Biochemist: The target is the mobilization protein from Vibrio: MSTTPRAVALSLLKNESDHEIFSAALHSLIISSKAVTKSALKESTQFEDAKFDAFCQYYLNDKKARIELRTSIENKMLWQHKSDLTTRSLSQTVESAMTRVNIHVMPTTELNAIAQELVRFNSLVNQLAKWCNTYKSAADAIAVLTQLDALSTEFSTLQTSLSTKLLLKRLREDSTL

The starting minibinder is: PLSIEDVRDILREMLKAFKKFIKSSKDIEEFNEQLNEKLEDFDTADDEEEKIKLVKEFIEMLIKFLKSANR

Structure prediction before any mutation:
């Protein structure tokens, strides 16, 4: 009976149900934008230490997944040149580039909703101004008319602040370490 | 031309729009109660001059809170 480290690892990796459990735990961390740590995976999977170590090696360290890219001959030559300059394989070069890239998903739907509320609020301000104009001789109606520009300005300032907070929140979430 | 009921609806919609920008907080709930009291006073006022005064007070309260929130 072989007791090599490879044979032991293969034995621990045979159960398909265990693969489903580990893969689901890993996927949950990735979609939540949380760091993939061994402690988080251990807590979620509840695997024995030896099995847990085998799965971490298989999913996190081993090159078990394959990605195929079709690109121009020129791009392939450029990427190979960059790899040669850094004494890395093409695969290592591509992996390093993907690790460094930041993909910013603009919160366009949320930003559009905020902008639509500003348009709607300004429509309400205009309607109120129209009503106040029917009472221009009343001192209080004149006071409302003079204040409506300030109201619009303060609401627009709030909209800008919320849009900025939304963008900063997205940037913070996208730069996970 | 806008009726008195239309003005009440405009003020209610302004409050509603404001509340959409502020996540749930104790401060906004207390402010909401104060502004709804002004709307009730608006409904019970018999006099157009009093109603206009209540609109003025409502707008002043909105501006004051927005300035506080923006600072």
């Amino acid at each position: 009976m072989s007791t090599t480290p490879r044979a032991v690892a293969l034995s621990l990796l045979k159960n398909e149900s265990d693969h489903e459990i580990f893969s689901a735990a890993l996927h949950s961390l990735i979609i939540s934008s949380k760091a993939v740590t061994k402690s988080a995976l251990k807590e979620s999977t509840q695997f024995e230490d030896a099995k847990f170590d085998a799965f971490c090696q298989y999913y996190l360290n081993d090159k078990k997944a394959r990605i195929e890219l079709r690109t121009s001959i020129e791009n392939k030559m450029l990427w190979q040149h960059k790899s040669d300059l850094t004494t890395r394989s093409l695969s290592q070069t591509v992996e390093s580039a993907m690790t460094r890239v930041n993909i910013h998903v603009m919160p366009t739907t949320e930003l559009n909703a905020i902008a639509q509320e500003l348009v709607r609020f300004n429509s309400l301000v205009n309607q109120l101004a129209k009503w106040c104009n029917t009472y221009k001789s009343a001192a209080d109606a004149i006071a409302v008319l003079t204040q409506l520009d300030a109201l619009s300005t303060e609401f627009s300032t709030l909209q800008t602040s919320l849009s900025t907070k939304l963008l900063l929140k997205r940037l913070r979430e996208d730069s996970t370490l | 031309p806008l009726s008195i009921e239309d003005v009440r609806d405009i003020l209610r919609e302004m409050l509603k729009a404001f509340k959409k920008f502020i996540k749930s907080s104790k401060d906004i709930e207390e402010f909401n109660e104060q502004l709804n009291e002004k709307l009730e006073d608006f409904d019970t006022a018999d006099d157009e001059e009093e109603k206009i005064k209540l609109v003025k007070e409502f707008i002043e309260m909105l501006i004051k809170f927005l300035k506080s929130a923006n600072r």

Structural biologist: All structures and binding effects here are predicted by computation, not measured.

Biochemist: What does p.Phe21Leu do in the binder's first helix?

Structural biologist: The candidate is level with its parent by the score. Leucine gives up the target's Ile114 and Glu117 but keeps Phe155, Leu158 and Leu162 and adds Gln159, so a smaller hydrophobic side chain seems adequate. Phe21 stays.

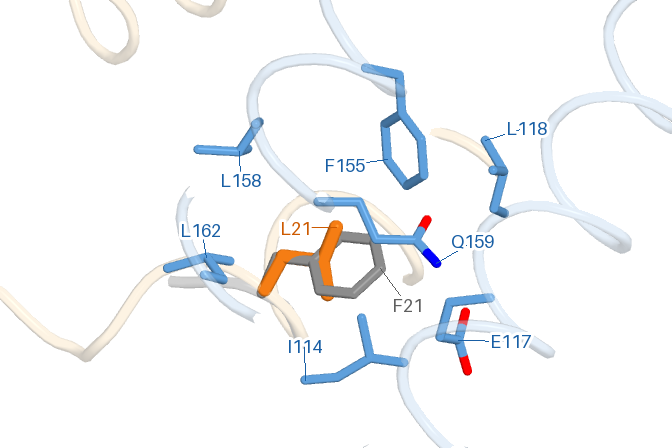
Close-up of p.Phe21Leu, with the old side chain gray, the new one orange, and target residues including Phe155, Leu158 and Leu162 blue. Throughout, dashed lines are the polar contacts of just the one model drawn; the text follows the consensus of the predictions, so the two can differ.

Biochemist: And p.Lys53Arg with p.Glu60Thr, in the third helix?

Structural biologist: Predicted binding is about the same. Arginine rests against the target's Asp140 as lysine does, preserving the positive charge. Threonine hydrogen-bonds to the target's Gln147, which glutamate only grazes, while binder Leu66 loses target Leu158. Neither change is kept.

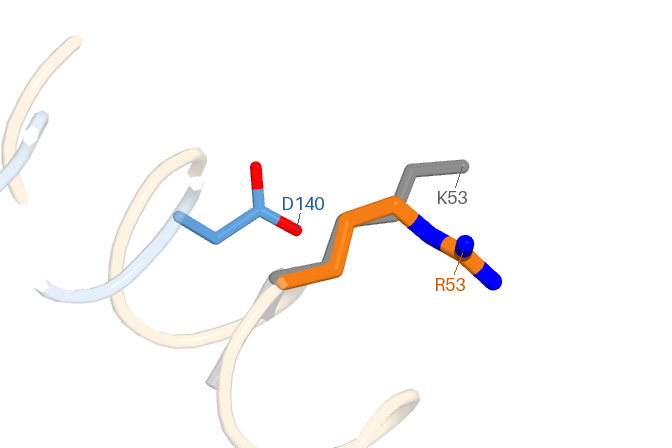
The p.Lys53Arg change beside target Asp140.

Biochemist: What about p.Val55Ile and p.Asn70Gly, in that same helix?

Structural biologist: This candidate is expected to be a much weaker binder. Val55 touches the target's Leu128, Trp131 and Val144, whereas isoleucine retains only Trp131. Glycine forfeits Asn70's hydrogen bonds to target Glu154 and its packing against Thr157 and Leu158. Either loss could matter, and both changes are dropped.

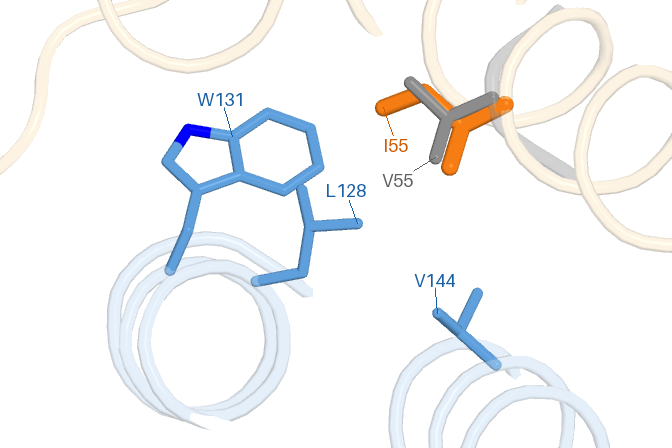
The p.Val55Ile change with target Leu128, Trp131 and Val144.

Biochemist: How does p.Glu48Ile fare, also in the third helix?

Structural biologist: It is superior by the score and becomes the parent. Isoleucine cannot make glutamate's hydrogen bond to the target's Tyr135, but still lies against it, and a nonpolar side chain may suit the aromatic ring better. Binder Glu60 also gains packing and a hydrogen bond with target Gln147.

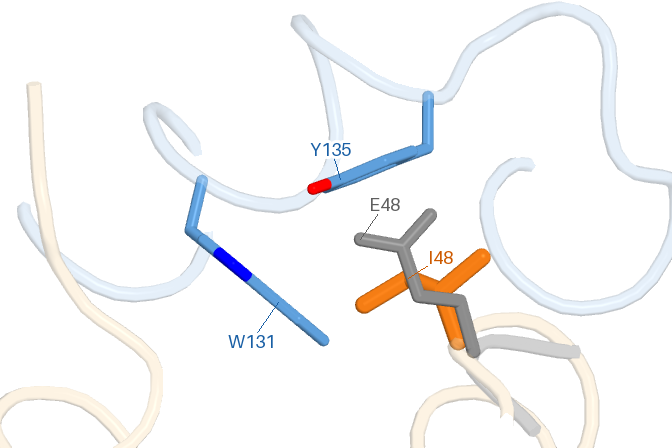
The p.Glu48Ile change with target Trp131 and Tyr135.

Biochemist: What happens with p.Glu13Asp in the first helix and p.Lys56Trp in the third?

Structural biologist: The expected result is a weaker binder, so the parent stands. The shorter aspartate keeps target Leu124 but loses the salt bridge to Arg120. Tryptophan keeps target Ala143 and Val144 and reaches Gln147, but sacrifices lysine's salt bridge to Asp140. Lost charge pairing at either site is a plausible cause.

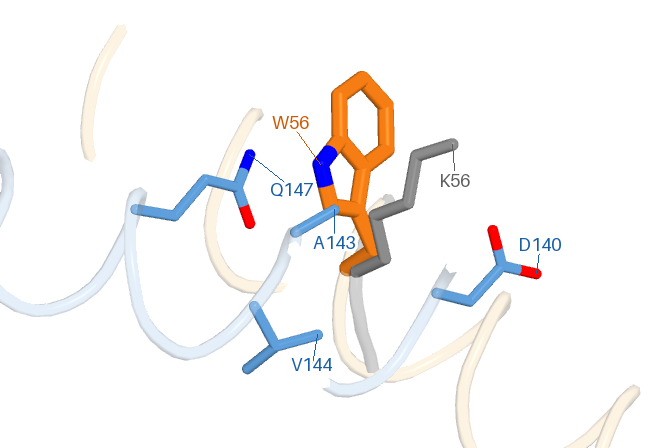
The p.Lys56Trp change with target Asp140, Ala143, Val144 and Gln147.

Biochemist: And p.Lys56Leu with p.Ile63Pro, both in the third helix?

Structural biologist: By the score, that pair is far inferior and is discarded. Leucine also trades the salt bridge with target Asp140 for contact with Gln147. Proline touches target Glu154 in place of Ile63's partners, Gln147 and Leu151, and may distort the helix because it lacks a backbone amide hydrogen. Their effects cannot be separated here.

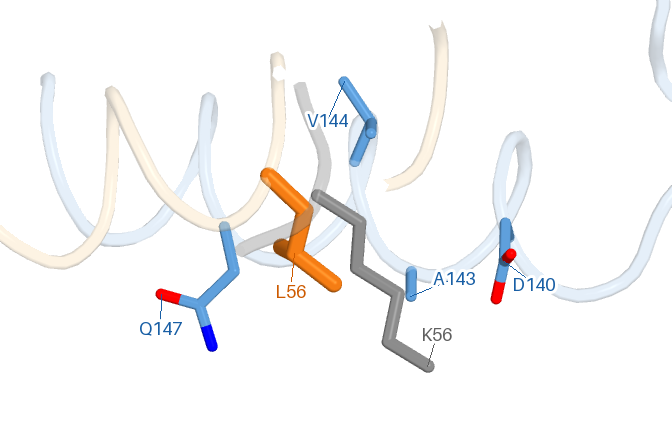
The p.Lys56Leu change with target Asp140, Ala143, Val144 and Gln147.

Biochemist: What does p.Ala17Val do in the first helix?

Structural biologist: It leaves expected binding essentially unchanged. Alanine only skims the target, while valine sits against its Arg120, Phe121 and Phe155. However, binder Met14 loses target Val125 and Leu128, which may offset the gain. Alanine is retained.

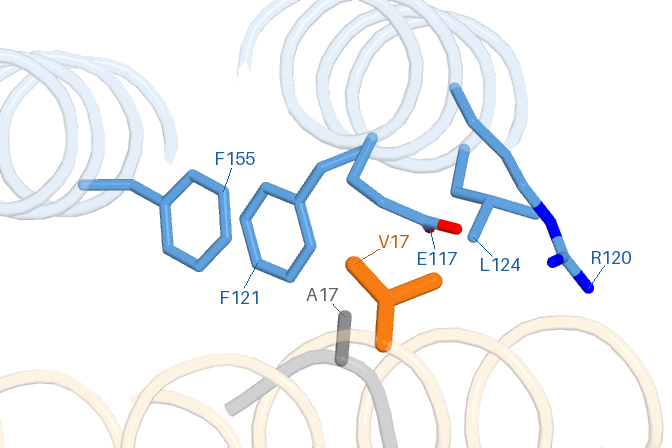
The p.Ala17Val change with target residues including Arg120, Phe121 and Phe155.

Biochemist: How about p.Lys56Phe alone?

Structural biologist: A much weaker binder is expected, so lysine stays. The ring contacts the target's Ala143, Val144 and Gln147 but cannot form a salt bridge with Asp140, and binder Glu60 loses its hold on target Gln147. Tryptophan, leucine and phenylalanine all remove that bridge and all appear in inferior candidates, suggesting that hydrophobic packing does not replace this charge.

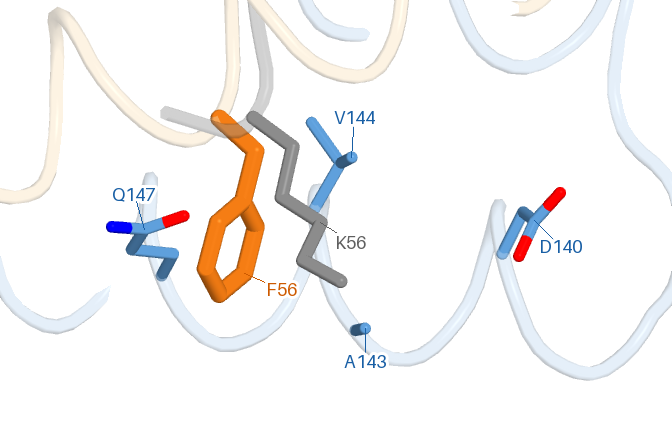
The p.Lys56Phe change with target Asp140, Ala143, Val144 and Gln147.

Biochemist: What comes of p.Glu13Pro together with p.Ile52Met?

Structural biologist: The candidate is far inferior by the score and is set aside. Proline loses the salt bridge to target Arg120 and may disrupt the first helix. In the third, methionine leaves target Tyr135 while adding Cys132, Ala138 and Val144. That wider reach does not rescue the pair, though neither change can be blamed individually.

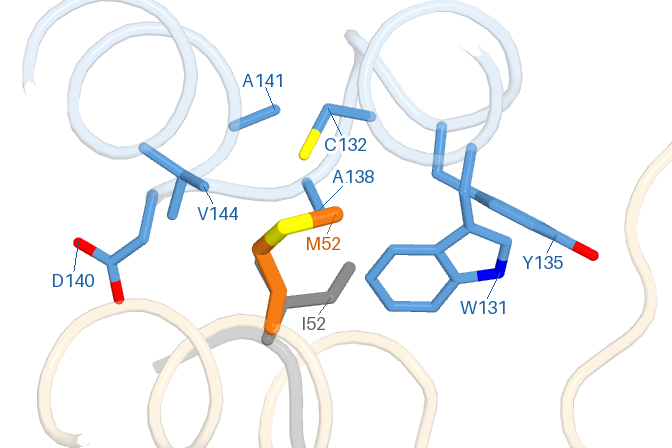
The p.Ile52Met change with target residues including Trp131, Cys132, Tyr135 and Ala138.

Biochemist: And if p.Ala17Val is combined with p.Val55Ala?

Structural biologist: That is expected to be a weaker binder, and neither change carries forward. Val17 again meets the target's Arg120, Phe121 and Phe155. Ala55 loses target Leu128 and scarcely reaches Trp131 and Val144. Since p.Ala17Val alone is neutral in this parent, the lost packing at position 55 is the likelier cause.

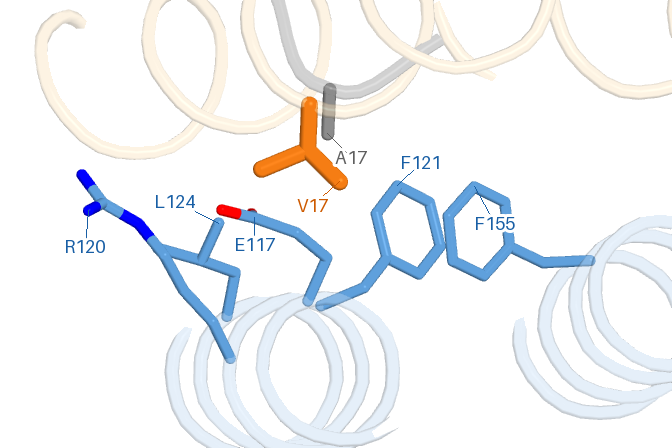
The p.Ala17Val change among target Glu117, Arg120, Phe121, Leu124 and Phe155.

Biochemist: What about p.Leu2Pro in the opening loop, with p.Ile22Phe in the first helix?

Structural biologist: This candidate is expected to be a stronger binder and becomes the parent. Proline keeps leucine's contacts with target Gln127 and Trp131 and adds Lys130, while phenylalanine touches target Leu158 as isoleucine does. The binder's Pro1, Val7 and Ala17 also pick up the target's Thr134, Leu128 and Phe121, respectively. Proline may steady the loop, but the credit belongs to the pair.

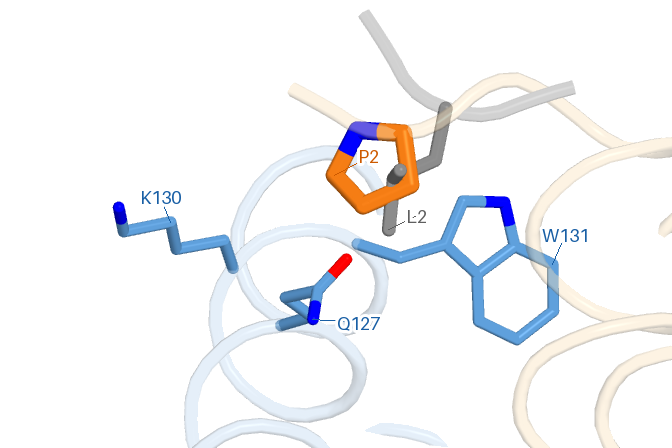
The p.Leu2Pro change with target Gln127, Lys130 and Trp131.

Biochemist: How do p.Lys20Phe in the first helix and p.Leu66Phe in the third fare?

Structural biologist: Together they are inferior by the score and are not adopted. Phe20 lies against the target's Ala113, Ile114 and Glu117, removing lysine's possible repulsion from Arg120 but also its salt bridge to Glu117. Phe66 keeps leucine's target partners, Glu154, Phe155 and Leu158. Binder Val7 and Met14 both lose target Leu128, which may contribute.

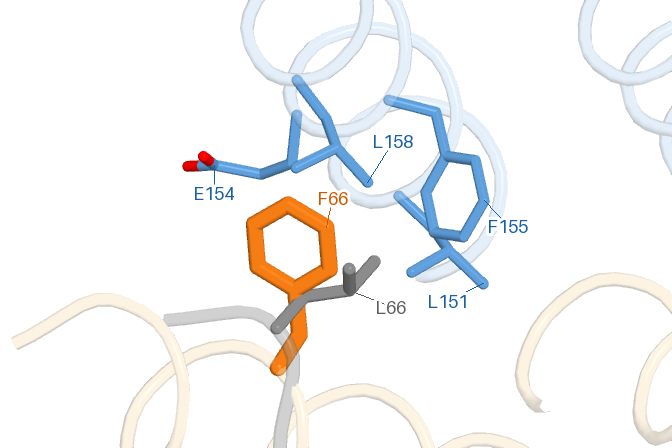
The p.Leu66Phe change with target Leu151, Glu154, Phe155 and Leu158.

Biochemist: And p.Leu66Phe by itself?

Structural biologist: It too is expected to be a weaker binder, so leucine remains. The ring adds target Leu151, but binder Phe18 loses target Phe121 and Phe155, and binder Val7 again loses target Leu128. The extra bulk may disturb packing elsewhere, and could account for the previous result without any harm from position 20.

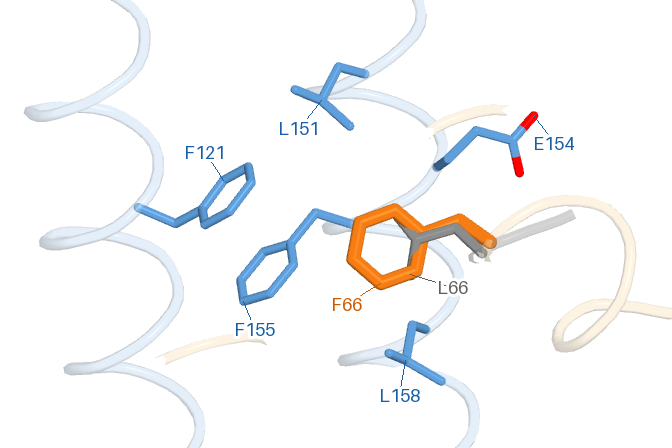
The p.Leu66Phe change with target Phe121, Leu151, Glu154, Phe155 and Leu158.

Biochemist: What does p.Ala17Val do in the current parent?

Structural biologist: The two are comparable by the score. Valine keeps alanine's contact with target Phe121 and adds Phe155. The position appears to have room for a slightly larger side chain without rewarding it, and alanine stays.

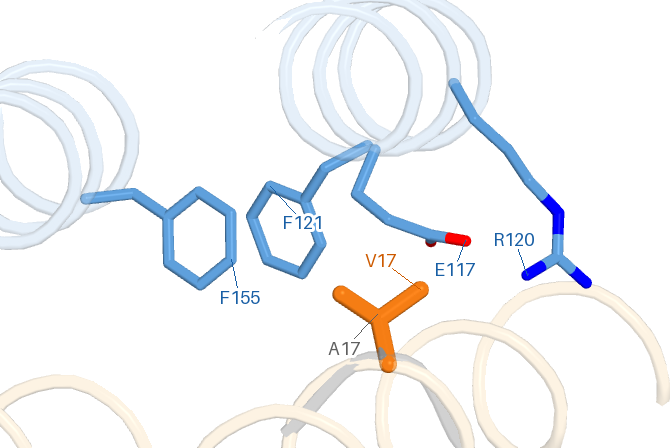
The p.Ala17Val change with target Glu117, Arg120, Phe121 and Phe155.

Biochemist: What about p.Lys51Glu, in the third helix?

Structural biologist: The charge reversal is inferior by the score and is left out. Lysine has no stable contact with the target, and glutamate only brushes its Trp131, so local contacts do not explain the result. The effect may be indirect, since the binder's Pro2, Val7 and Met14 lose the target's Gln127, Leu128 and Val125, respectively.

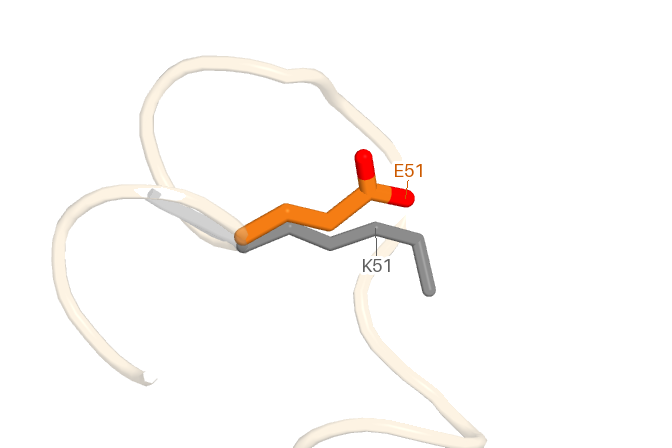
The p.Lys51Glu change, with no target residue near enough to be drawn.

Biochemist: Which design is best overall?

Structural biologist: The one carrying p.Leu2Pro, p.Ile22Phe and p.Glu48Ile. It is expected to be a stronger binder than the starting design, and its interface is predicted with confidence.

Its sequence is: PPSIEDVRDILREMLKAFKKFFKSSKDIEEFNEQLNEKLEDFDTADDIEEKIKLVKEFIEMLIKFLKSANR

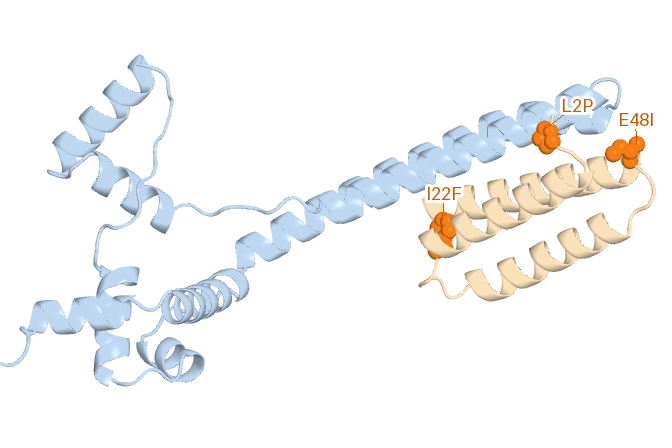
The whole final complex, with the target pale blue, the binder pale orange, and side chains that differ from the start as orange spheres.

Biochemist: What does this target want from a binder?

Structural biologist: The predictions favor a hydrophobic face supported by specific polar contacts. In the binder's first helix, Met14, Phe18 and Phe21 together cover the target's Phe121, Leu124 and Phe155. In the third, Ile48, Ile52 and Val55 cover the patch around target Trp131 and Tyr135, while Ile59, Ile63 and Leu66 continue along target Leu151 and Phe155. Isoleucine is preferred to glutamate at binder position 48, and Pro2 with Phe22 is favored as a pair.

Among polar contacts, the best supported is binder Lys56 pairing with target Asp140. Binder Asn70's hydrogen bonds to target Glu154 may matter too, though that evidence comes from a double change. The binder tolerates leucine at 21 and valine at 17 without predicted gain. The predictions argue against hydrophobic replacements at 56, phenylalanine at 66 and glutamate at 51 and, from paired changes only, against resizing Val55 or placing proline within a helix.